How does an antibody grip a helical surface crowded with both positive and negative charge? This site on the TnpV protein from Eubacteriales mixes lysines, arginines and glutamates with a few aliphatic and aromatic side chains. A binder has to accommodate long, flexible, well-hydrated groups alongside oily ones.

The target sequence is: MGNPEENRNRTGKGTGEIPDLKLTARTDRFIGKYGRMREIYLREHEPVFYSRLVLDEKIYPYLIETEQKVQERMDHILPELMEEAGIQEGGKYSNSTDWIERMEKLRRAAEKQAVRELVYC

The starting antibody Fv is: VH: QVQLQQSGPRLVRPSQTLSLTCAISGDSVSTRGNAWSWIRQSPSRGLEWLGRTDYLTRWANDYAVSVKSRITVNPDTSRNQFTLQLNSVTPEDTALYYCARSRFSVNEAYFDYWGQGTLVTVSS VL: QSALTQPASVSGSPGQSITISCTGTSSDVGNLNDVSWYQQHPDKAPKVLLYDVSKRPSGVSSRFSGSKSGNTASLTISGLQAEDQADYHCSSDARMLTLVFGGGTKLTVL

Structure prediction before any mutation:
């Protein structure tokens, strides 16, 4: 679940203005969903900072780092939410419809909190 | 059951700060996953969500873009209430103000309990 | 700048069914899977009728039902009654963890 969606950094013009992400044996070095969300947020709400990152050729590493931080943060939040809710991974009802629905809600809550902290700040 | 009781001044002068309080009974402001919002209503804008405070692992806030520079929503766990502060008000902030509950972890657009409403007039 | 558009008014006769629409008009709203609907009588706070498009809280009449197609959510009131005369509002999550309400629909029962 912690694998980010692949997000190519060749956008818009197709000119390579954003360097191609070099794939590693680990797929966690993509900009991904949350990196894309951060880029949109920066363009709209922090345009000067965004432009500086682009001009200094740091935008790509910055967005990759954001994606990684969000994934790591979610990995810390989710167990806390499960413990408080009394849900155990692989527990007695781990494949029931009720368990799956409850887990999806907790995963979405972890996502919302991580995004609030790291993407929309 | 759960009840939200609002209080605060009904007349505020332009440029001053609007402050409202929503006292909670039958629930705790700090219940994990509950979210506590302020919503206002006027003939020209209808219902307008202003902002919320909520607690999952820590206290956090989200605010509507239109008021983000002027608004603060704070919990008060010792009095089991939450407050609205809206700075630098103008007559366009004249509205009927509601507090409301939802659950941040489920559906924040589902407000199951509402306060009684406070009509606030901003005028000289 | 409302991201949800509702008709300003609708009318119907007792016993009829009516439908109120709520249309996402910008990319600021998502797929509308979280739409809620509220009934508001004069001088009263809104009361929730539906959430998550079609789910009814306990105590809400089965005459109220909801659906979604594309970027439009719909509230249907069947067996229209005089007490259904009220304002109706929709709400949805919007981007950046914000919320929006539609402009509201005044239902008149003739």
């Amino acid at each position: 679940m912690g694998n980010p969606e692949e997000n190519r950094n060749r956008t818009g013009k197709g000119t390579g203005e954003i360097p191609d992400l070099k794939l590693t044996a680990r797929t966690d070095r993509f900009i991904g969903k949350y990196g894309r969300m951060r880029e949109i947020y920066l363009r709209e709400h922090e345009p000067v900072f965004y432009s500086r990152l682009v001009l200094d050729e740091k935008i790509y590493p910055y967005l990759i780092e954001t994606e990684q931080k969000v994934q790591e943060r979610m990995d810390h939040i989710l167990p806390e939410l499960m413990e408080e809710a009394g849900i155990q991974e692989g527990g007695k009802y781990s494949n029931s419809t009720d368990w799956i629905e409850r887990m999806e809600k907790l995963r979405r809550a972890a996502e919302k909190q991580a995004v609030r902290e790291l993407v929309y700040c | 059951q759960v009840q939200l009781q609002q209080s605060g001044p009904r007349l505020v002068r332009p440029s001053q700060t609007l402050s409202l309080t929503c006292a909670i009974s039958g629930d705790s402001v700090s219940t994990r996953g509950n979210a506590w919002s302020w919503i206002r209503q006027s003939p020209s804008r209808g219902l307008e969500w202003l902002g919320r405070t909520d607690y999952l692992t820590r206290w956090a806030n989200d605010y509507a873009v239109s008021v983000k520079s002027r608004i603060t929503v704070n919990p008060d766990t010792s009095r089991n209430q939450f407050t609205l502060q809206l700075n630098s008000v103008t007559p366009e902030d004249t509205a009927l103000y509601y507090c409301a509950r939802s659950r941040f972890s489920v559906n924040e657009a589902y407000f199951d309990y509402w306060g009684q409403g406070t009509l606030v007039t901003v005028s000289s | 700048q409302s991201a949800l558009t509702q008709p300003a008014s609708v009318s119907g006769s007792p016993g009829q069914s009516i439908t109120i629409s709520c249309t996402g008009t910008s990319s600021d709203v998502g797929n509308l899977n979280d739409v809620s609907w509220y009934q508001q009588h004069p001088d009263k706070a809104p009361k929730v009728l539906l959430y998550d498009v079609s789910k009814r809280p306990s105590g809400v009449s089965s005459r109220f039902s909801g659906s979604k197609s594309g970027n439009t959510a719909s509230l249907t009131i069947s067996g229209l009654q005089a007490e259904d005369q009220a304002d109706y509002h929709c709400s949805s999550d919007a981007r950046m963890l914000t919320l929006v309400f539609g402009g509201g629909t005044k239902l008149t029962v003739l």

All structures and outcomes described here come from a model's predictions, and none from experiment. Residues are numbered sequentially along each chain. Antibody residues are marked heavy-chain or light-chain, and unmarked residues belong to the target. Each variant is made from the running best, initially the starting design, and compared with it.

What happens when heavy-chain T57->K, heavy-chain F104->Q and light-chain M96->F are made together? The threonine hydrogen-bonds to Q113, the original phenylalanine lies against K112 and R116, and the methionine nestles among Y41, H45 and Y120.

This variant is expected to be a weaker binder. It cannot be placed on the target with confidence, so its contacts offer no explanation, and no single mutation can be blamed.

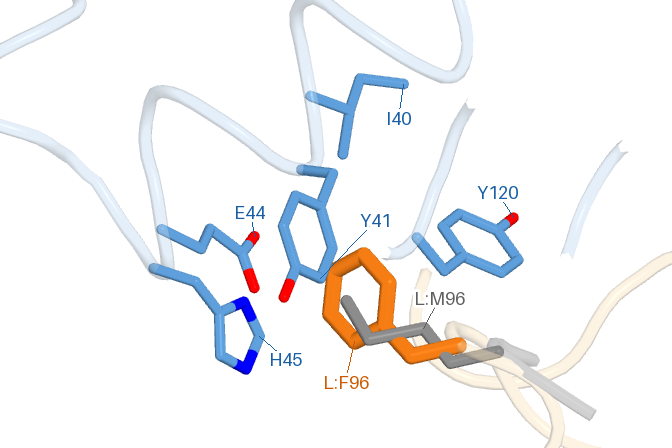
Light-chain M96->F is shown near I40, Y41, E44, H45 and Y120, with the old side chain gray, the new one orange and target residues blue. These views use one predicted model apiece and draw its polar contacts as dashes; the text goes by what most predictions agree on, which may be fewer bonds.

Heavy-chain L56, in CDR-H2, rests against Q113. How does heavy-chain L56->D fare?

The mutation is predicted to diminish binding. No reliable pose emerges, so any reason is tentative, but a charged carboxylate may be costly to shield from water where leucine sits comfortably.

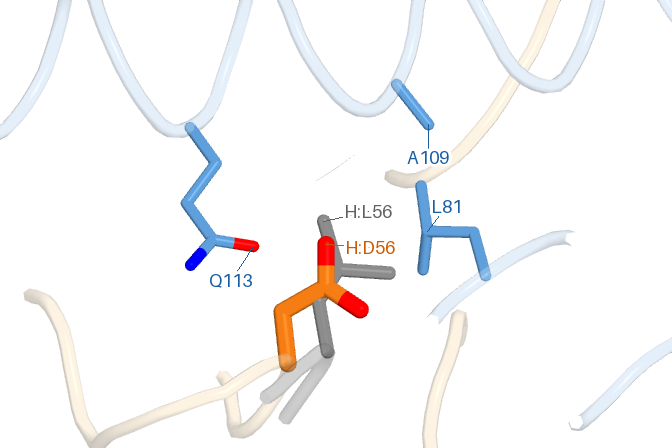
Heavy-chain L56->D is shown with target L81, A109 and Q113.

In CDR-L3, light-chain D93 only grazes K112. What does light-chain D93->E do?

It is predicted to boost binding, and the variant becomes the running best. The glutamate forms salt bridges with R108 and K112, while heavy-chain L56 gains contact with A109. The extra methylene probably brings the same negative charge within reach of these basic side chains.

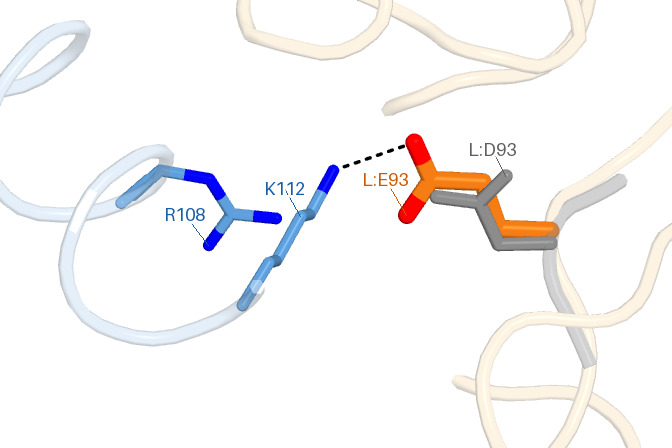
Light-chain D93->E is shown with target R108 and K112.

What follows from heavy-chain R58->L? This CDR-H2 arginine lies against E117 and forms a salt bridge with it, but also sits near the positive charge of R73.

A weaker binder is expected. Leucine makes only glancing contact with Q113 and E117, which suggests that losing the salt bridge outweighs any relief from repulsion.

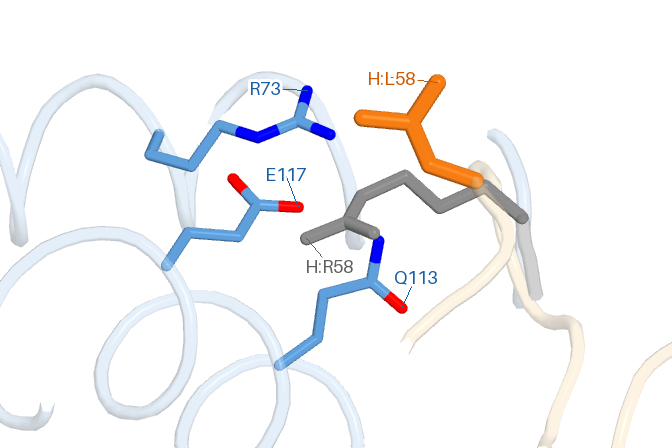
Heavy-chain R58->L appears beside target R73, Q113 and E117.

In the running best, heavy-chain T57 of CDR-H2 lightly brushes R73, I77, E80 and Q113. How does heavy-chain T57->S compare?

Removing the methyl group is predicted to diminish binding. Serine hydrogen-bonds to R73 and light-chain K55 gains a salt bridge with E101, while heavy-chain L56 loses contact with A109. These mixed changes do not clearly explain the result.

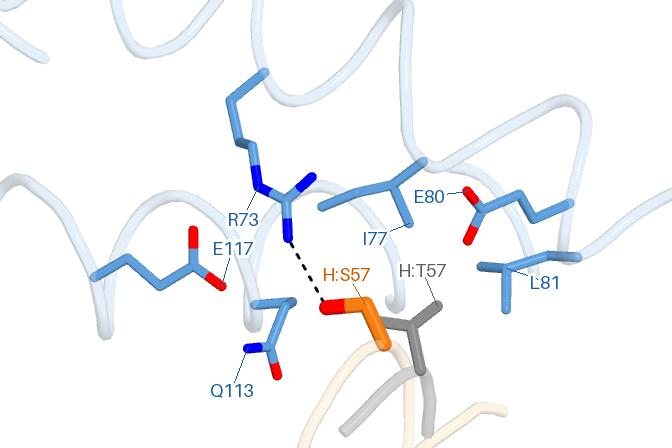
Heavy-chain T57->S is shown among target R73, I77, E80, L81, Q113 and E117.

Light-chain R95, in CDR-L3, forms a salt bridge with E44. What is the effect of light-chain R95->N?

The variant is expected to be a weaker binder. Asparagine finds no lasting partner, and the antibody shifts on the target. Light-chain M96 trades Y41 for M37, E111 and V115, heavy-chain L56 leaves Q113, and heavy-chain F104 leaves R116. The bridge to E44 may therefore help set the antibody's orientation.

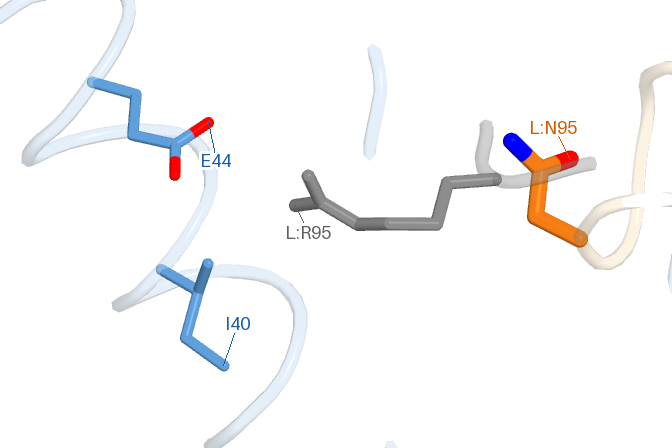
Light-chain R95->N is shown with target I40 and E44.

How does light-chain M96->L fare, where the CDR-L3 methionine touches Y41, H45 and Y120?

This exchange is predicted to diminish binding. Leucine keeps the tyrosines but loses H45. Although both side chains are hydrophobic, the longer, unbranched methionine probably follows the contours of these rings better.

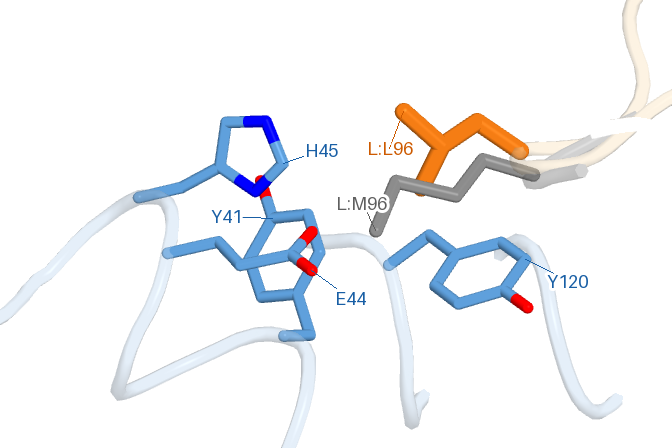
Light-chain M96->L appears with target Y41, E44, H45 and Y120.

Heavy-chain L56 now lies against L81, A109 and Q113. What comes of heavy-chain L56->N, which puts an amide of similar size there?

The result is expected to be a weaker binder. Asparagine hydrogen-bonds to Q113 but gives up the leucine's packing, and heavy-chain R58 loses both its bridge to E117 and its proximity to R73. The hydrogen bond apparently fails to repay the lost nonpolar contact and charge pairing.

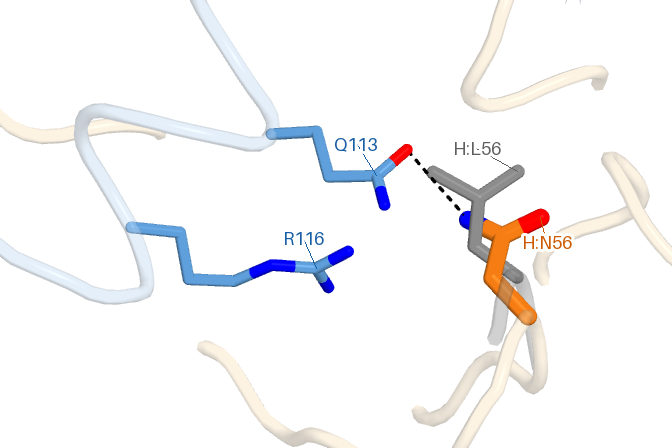
Heavy-chain L56->N is shown with target Q113 and R116, with the old binder laid onto the new pose.

What about heavy-chain L56->V, starting from the same contacts with L81, A109 and Q113?

Valine is predicted to diminish binding. It retains L81 and Q113 but not A109, and heavy-chain F104 loses its packing against K112. Taken with the aspartate and asparagine variants, this suggests that the position needs leucine's reach as well as its hydrophobicity.

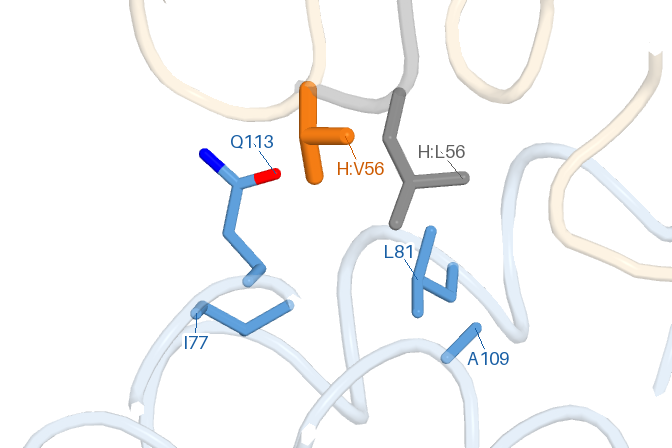
Heavy-chain L56->V is shown with target I77, L81, A109 and Q113.

Heavy-chain A60, in CDR-H2, touches R116. How does heavy-chain A60->F change matters?

This variant is expected to be a stronger binder and becomes the running best, with light-chain E93 retained. The ring lies against both R116 and E117, plausibly covering hydrocarbon stretches of these charged side chains that alanine cannot reach. Elsewhere, heavy-chain F104 gains packing and heavy-chain S105 a hydrogen bond with Q113. Heavy-chain R32 loses its packing against E84, and heavy-chain L56 parts from L81 and A109.

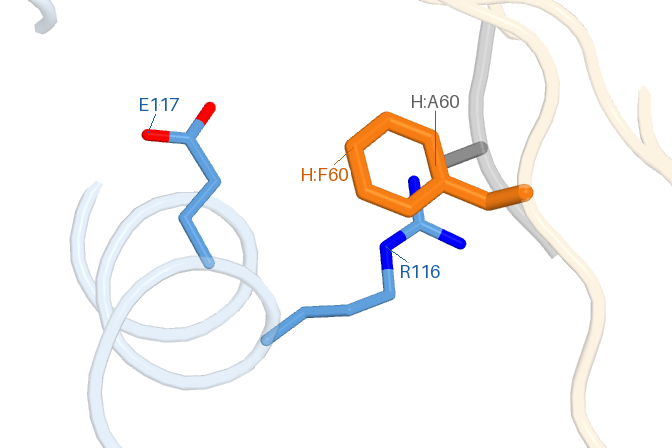
Heavy-chain A60->F appears beside target R116 and E117.

What does heavy-chain D54->I do, given that this CDR-H2 aspartate forms a salt bridge with R116?

Predicted binding is about the same, and the running best keeps its aspartate. Isoleucine has no persistent contact with the target, and heavy-chain S105 loses its contact with A109 and its hydrogen bond to Q113. The contacts do not explain this tolerance, though a salt bridge sometimes barely repays the cost of dehydrating its charges.

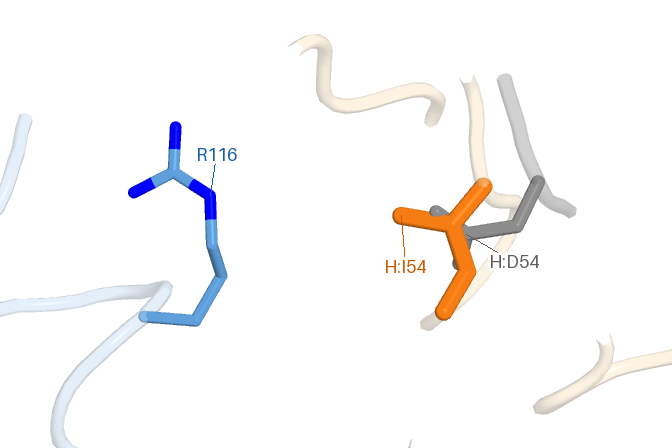
Heavy-chain D54->I is shown with target R116.

How do light-chain D52->F, light-chain R95->N and light-chain L97->K fare together? The CDR-L2 aspartate pairs with K105, while in CDR-L3 the arginine pairs with E44 and the leucine rests on R116 and Y120.

The combination is expected to be a far weaker binder, and its placement on the target is uncertain. Removing salt bridges while bringing a lysine near R116 could account for this. The asparagine mutation is unfavorable alone in an earlier variant, but each mutation's share here is unknown.

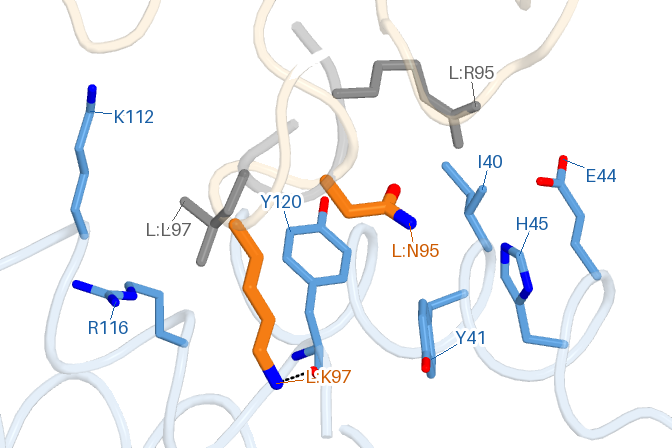
Light-chain L97->K and light-chain R95->N are shown with target I40, Y41, E44, H45, K112, R116 and Y120.

Light-chain R95->K replaces the arginine that pairs with E44 by another positive residue. What is the outcome?

The mutation is predicted to diminish binding greatly. Lysine makes no sustained target contact, and heavy-chain S105 loses contact with A109. Since neither lysine nor asparagine holds E44, the pairing probably depends on arginine's length and broad guanidinium group as well as its charge.

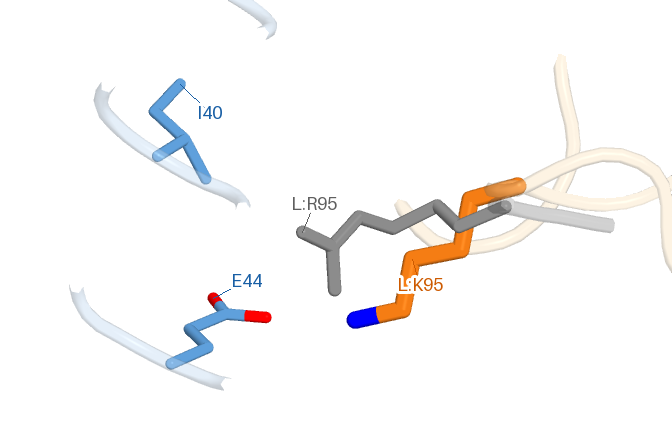
Light-chain R95->K appears with target I40 and E44.

What happens when CDR-H3 receives heavy-chain F104->E, heavy-chain S105->R and heavy-chain V106->F? The original phenylalanine lies against K112, Q113 and R116. The serine touches A109 and K112 and hydrogen-bonds to Q113, and the valine just skims K112.

Together they are predicted to boost binding, and all three join the running best. The glutamate has no stable target contact. The arginine keeps the Q113 hydrogen bond, lies along L81 and forms a salt bridge with E84, while the new phenylalanine settles against L81, E84, A85 and L106.

Hydrogen bonds also appear from heavy-chain T57 to E117, heavy-chain K68 to H45, and heavy-chain N107 to K105, the last through the backbone. Heavy-chain E108 loses its bridge to K112. Covering the nonpolar patch around L81 is a plausible source of the gain, but no mutation can be credited separately.

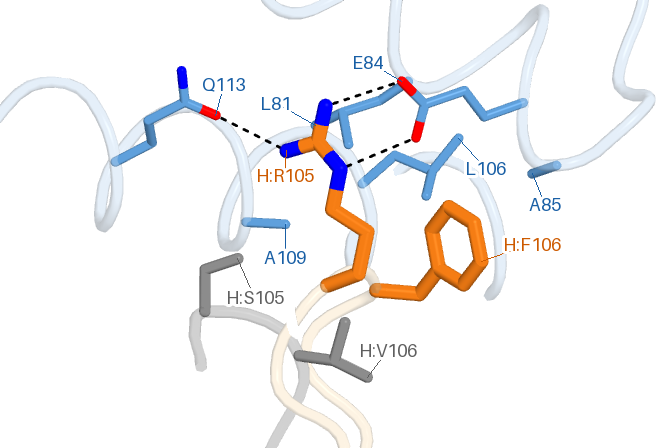
Heavy-chain S105->R and heavy-chain V106->F are shown with target L81, E84, A85, L106, A109 and Q113, with the old binder laid onto the new pose.

What is the joint effect of heavy-chain F60->W, heavy-chain N107->L and heavy-chain E108->D? The phenylalanine covers R116 and E117. In CDR-H3, the asparagine lies against K105, R108 and A109, with a backbone hydrogen bond to K105 and a hydrogen bond to K112, and the glutamate scarcely reaches K105.

This variant is expected to be a weaker binder. Tryptophan keeps the same partners, leucine touches R108, A109 and K112, and aspartate forms a salt bridge with K105. However, the asparagine's hydrogen bonds disappear, as do those from heavy-chain T57 to E117 and heavy-chain K68 to H45. These losses may outweigh the new bridge, though the mutations' effects cannot be separated.

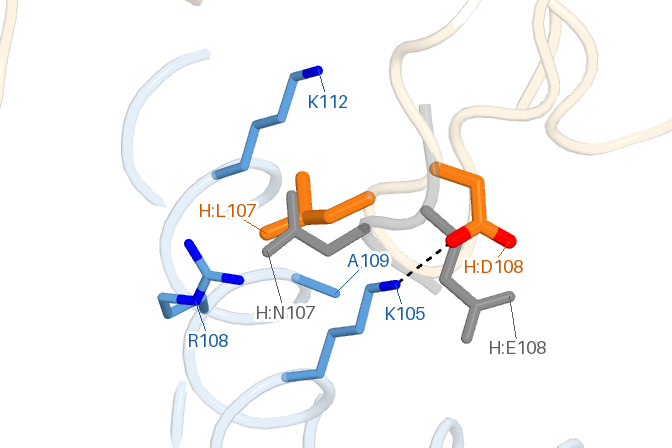
Heavy-chain N107->L and heavy-chain E108->D are shown with target K105, R108, A109 and K112.

Light-chain L97 sits against K112, R116 and Y120. How does light-chain L97->G fare?

Removing the side chain is predicted to diminish binding. Glycine retains only a faint contact with Y120, probably leaving a gap at the interface and perhaps loosening CDR-L3.

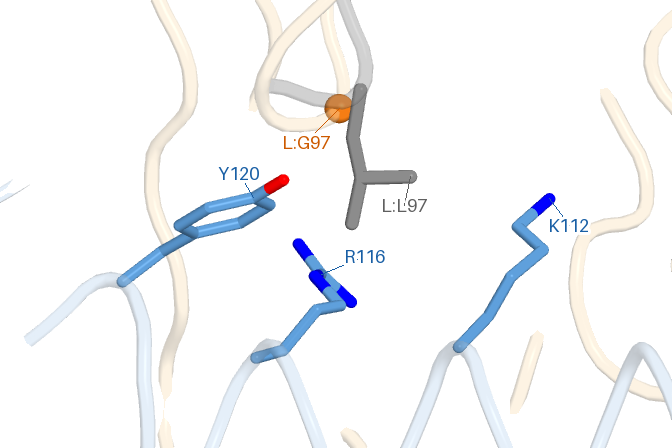
Light-chain L97->G appears with target K112, R116 and Y120.

Light-chain N33, in CDR-L1, has no consistent contact with the target. What does light-chain N33->D do?

Binding is expected to stay essentially unchanged, and the mutation is not carried forward. Aspartate also finds no regular partner, so its charge probably remains in water.

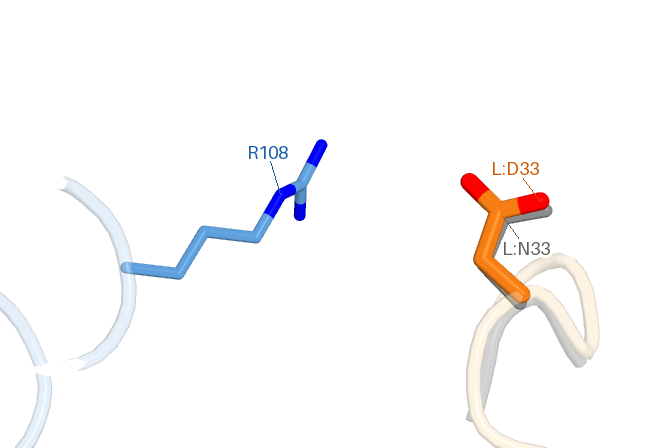
Light-chain N33->D is shown with target R108.

The best design overall carries light-chain D93->E together with heavy-chain A60->F, F104->E, S105->R and V106->F. It is expected to be a far stronger binder than the starting design, and its interface is predicted with confidence.

Its sequence is: VH: QVQLQQSGPRLVRPSQTLSLTCAISGDSVSTRGNAWSWIRQSPSRGLEWLGRTDYLTRWFNDYAVSVKSRITVNPDTSRNQFTLQLNSVTPEDTALYYCARSRERFNEAYFDYWGQGTLVTVSS VL: QSALTQPASVSGSPGQSITISCTGTSSDVGNLNDVSWYQQHPDKAPKVLLYDVSKRPSGVSSRFSGSKSGNTASLTISGLQAEDQADYHCSSEARMLTLVFGGGTKLTVL

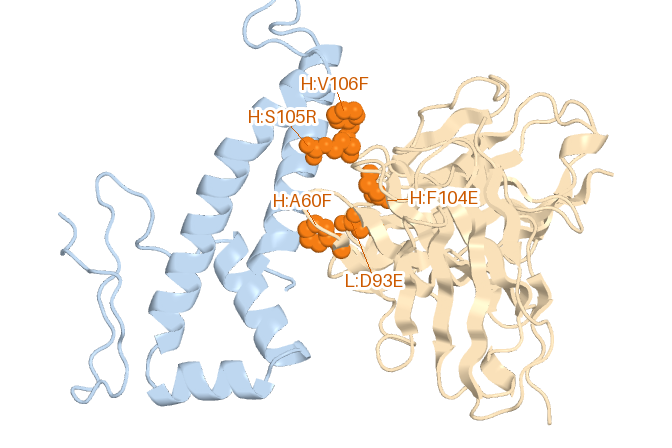
The whole final complex is shown with the target pale blue, the binder pale orange and the side chains that differ from the start as orange spheres.

Against this target, the predictions favor charged side chains long enough to reach their partners: glutamate at light-chain 93 for K112, and arginine at light-chain 95 for E44. Arginine is also preferred to leucine at heavy-chain 58, although its bridge to E117 is absent from the final interface. For packing, they favor methionine at light-chain 96 among Y41, H45 and Y120, leucine at light-chain 97 against K112, R116 and Y120, leucine at heavy-chain 56 against Q113, and phenylalanine at heavy-chain 60 over R116 and E117. In CDR-H3, the support is for a set: heavy-chain E104, R105 and F106, the latter two covering the L81 and E84 region, beside a hydrogen-bonding heavy-chain N107.

The predictions disfavor shortening the nonpolar side chains that carry this packing, putting aspartate or asparagine at heavy-chain 56, and treating lysine as a substitute for arginine opposite E44. They are largely indifferent to the changes tried at heavy-chain 54 and light-chain 33, so a negative charge near this target's basic residues does not by itself improve predicted binding.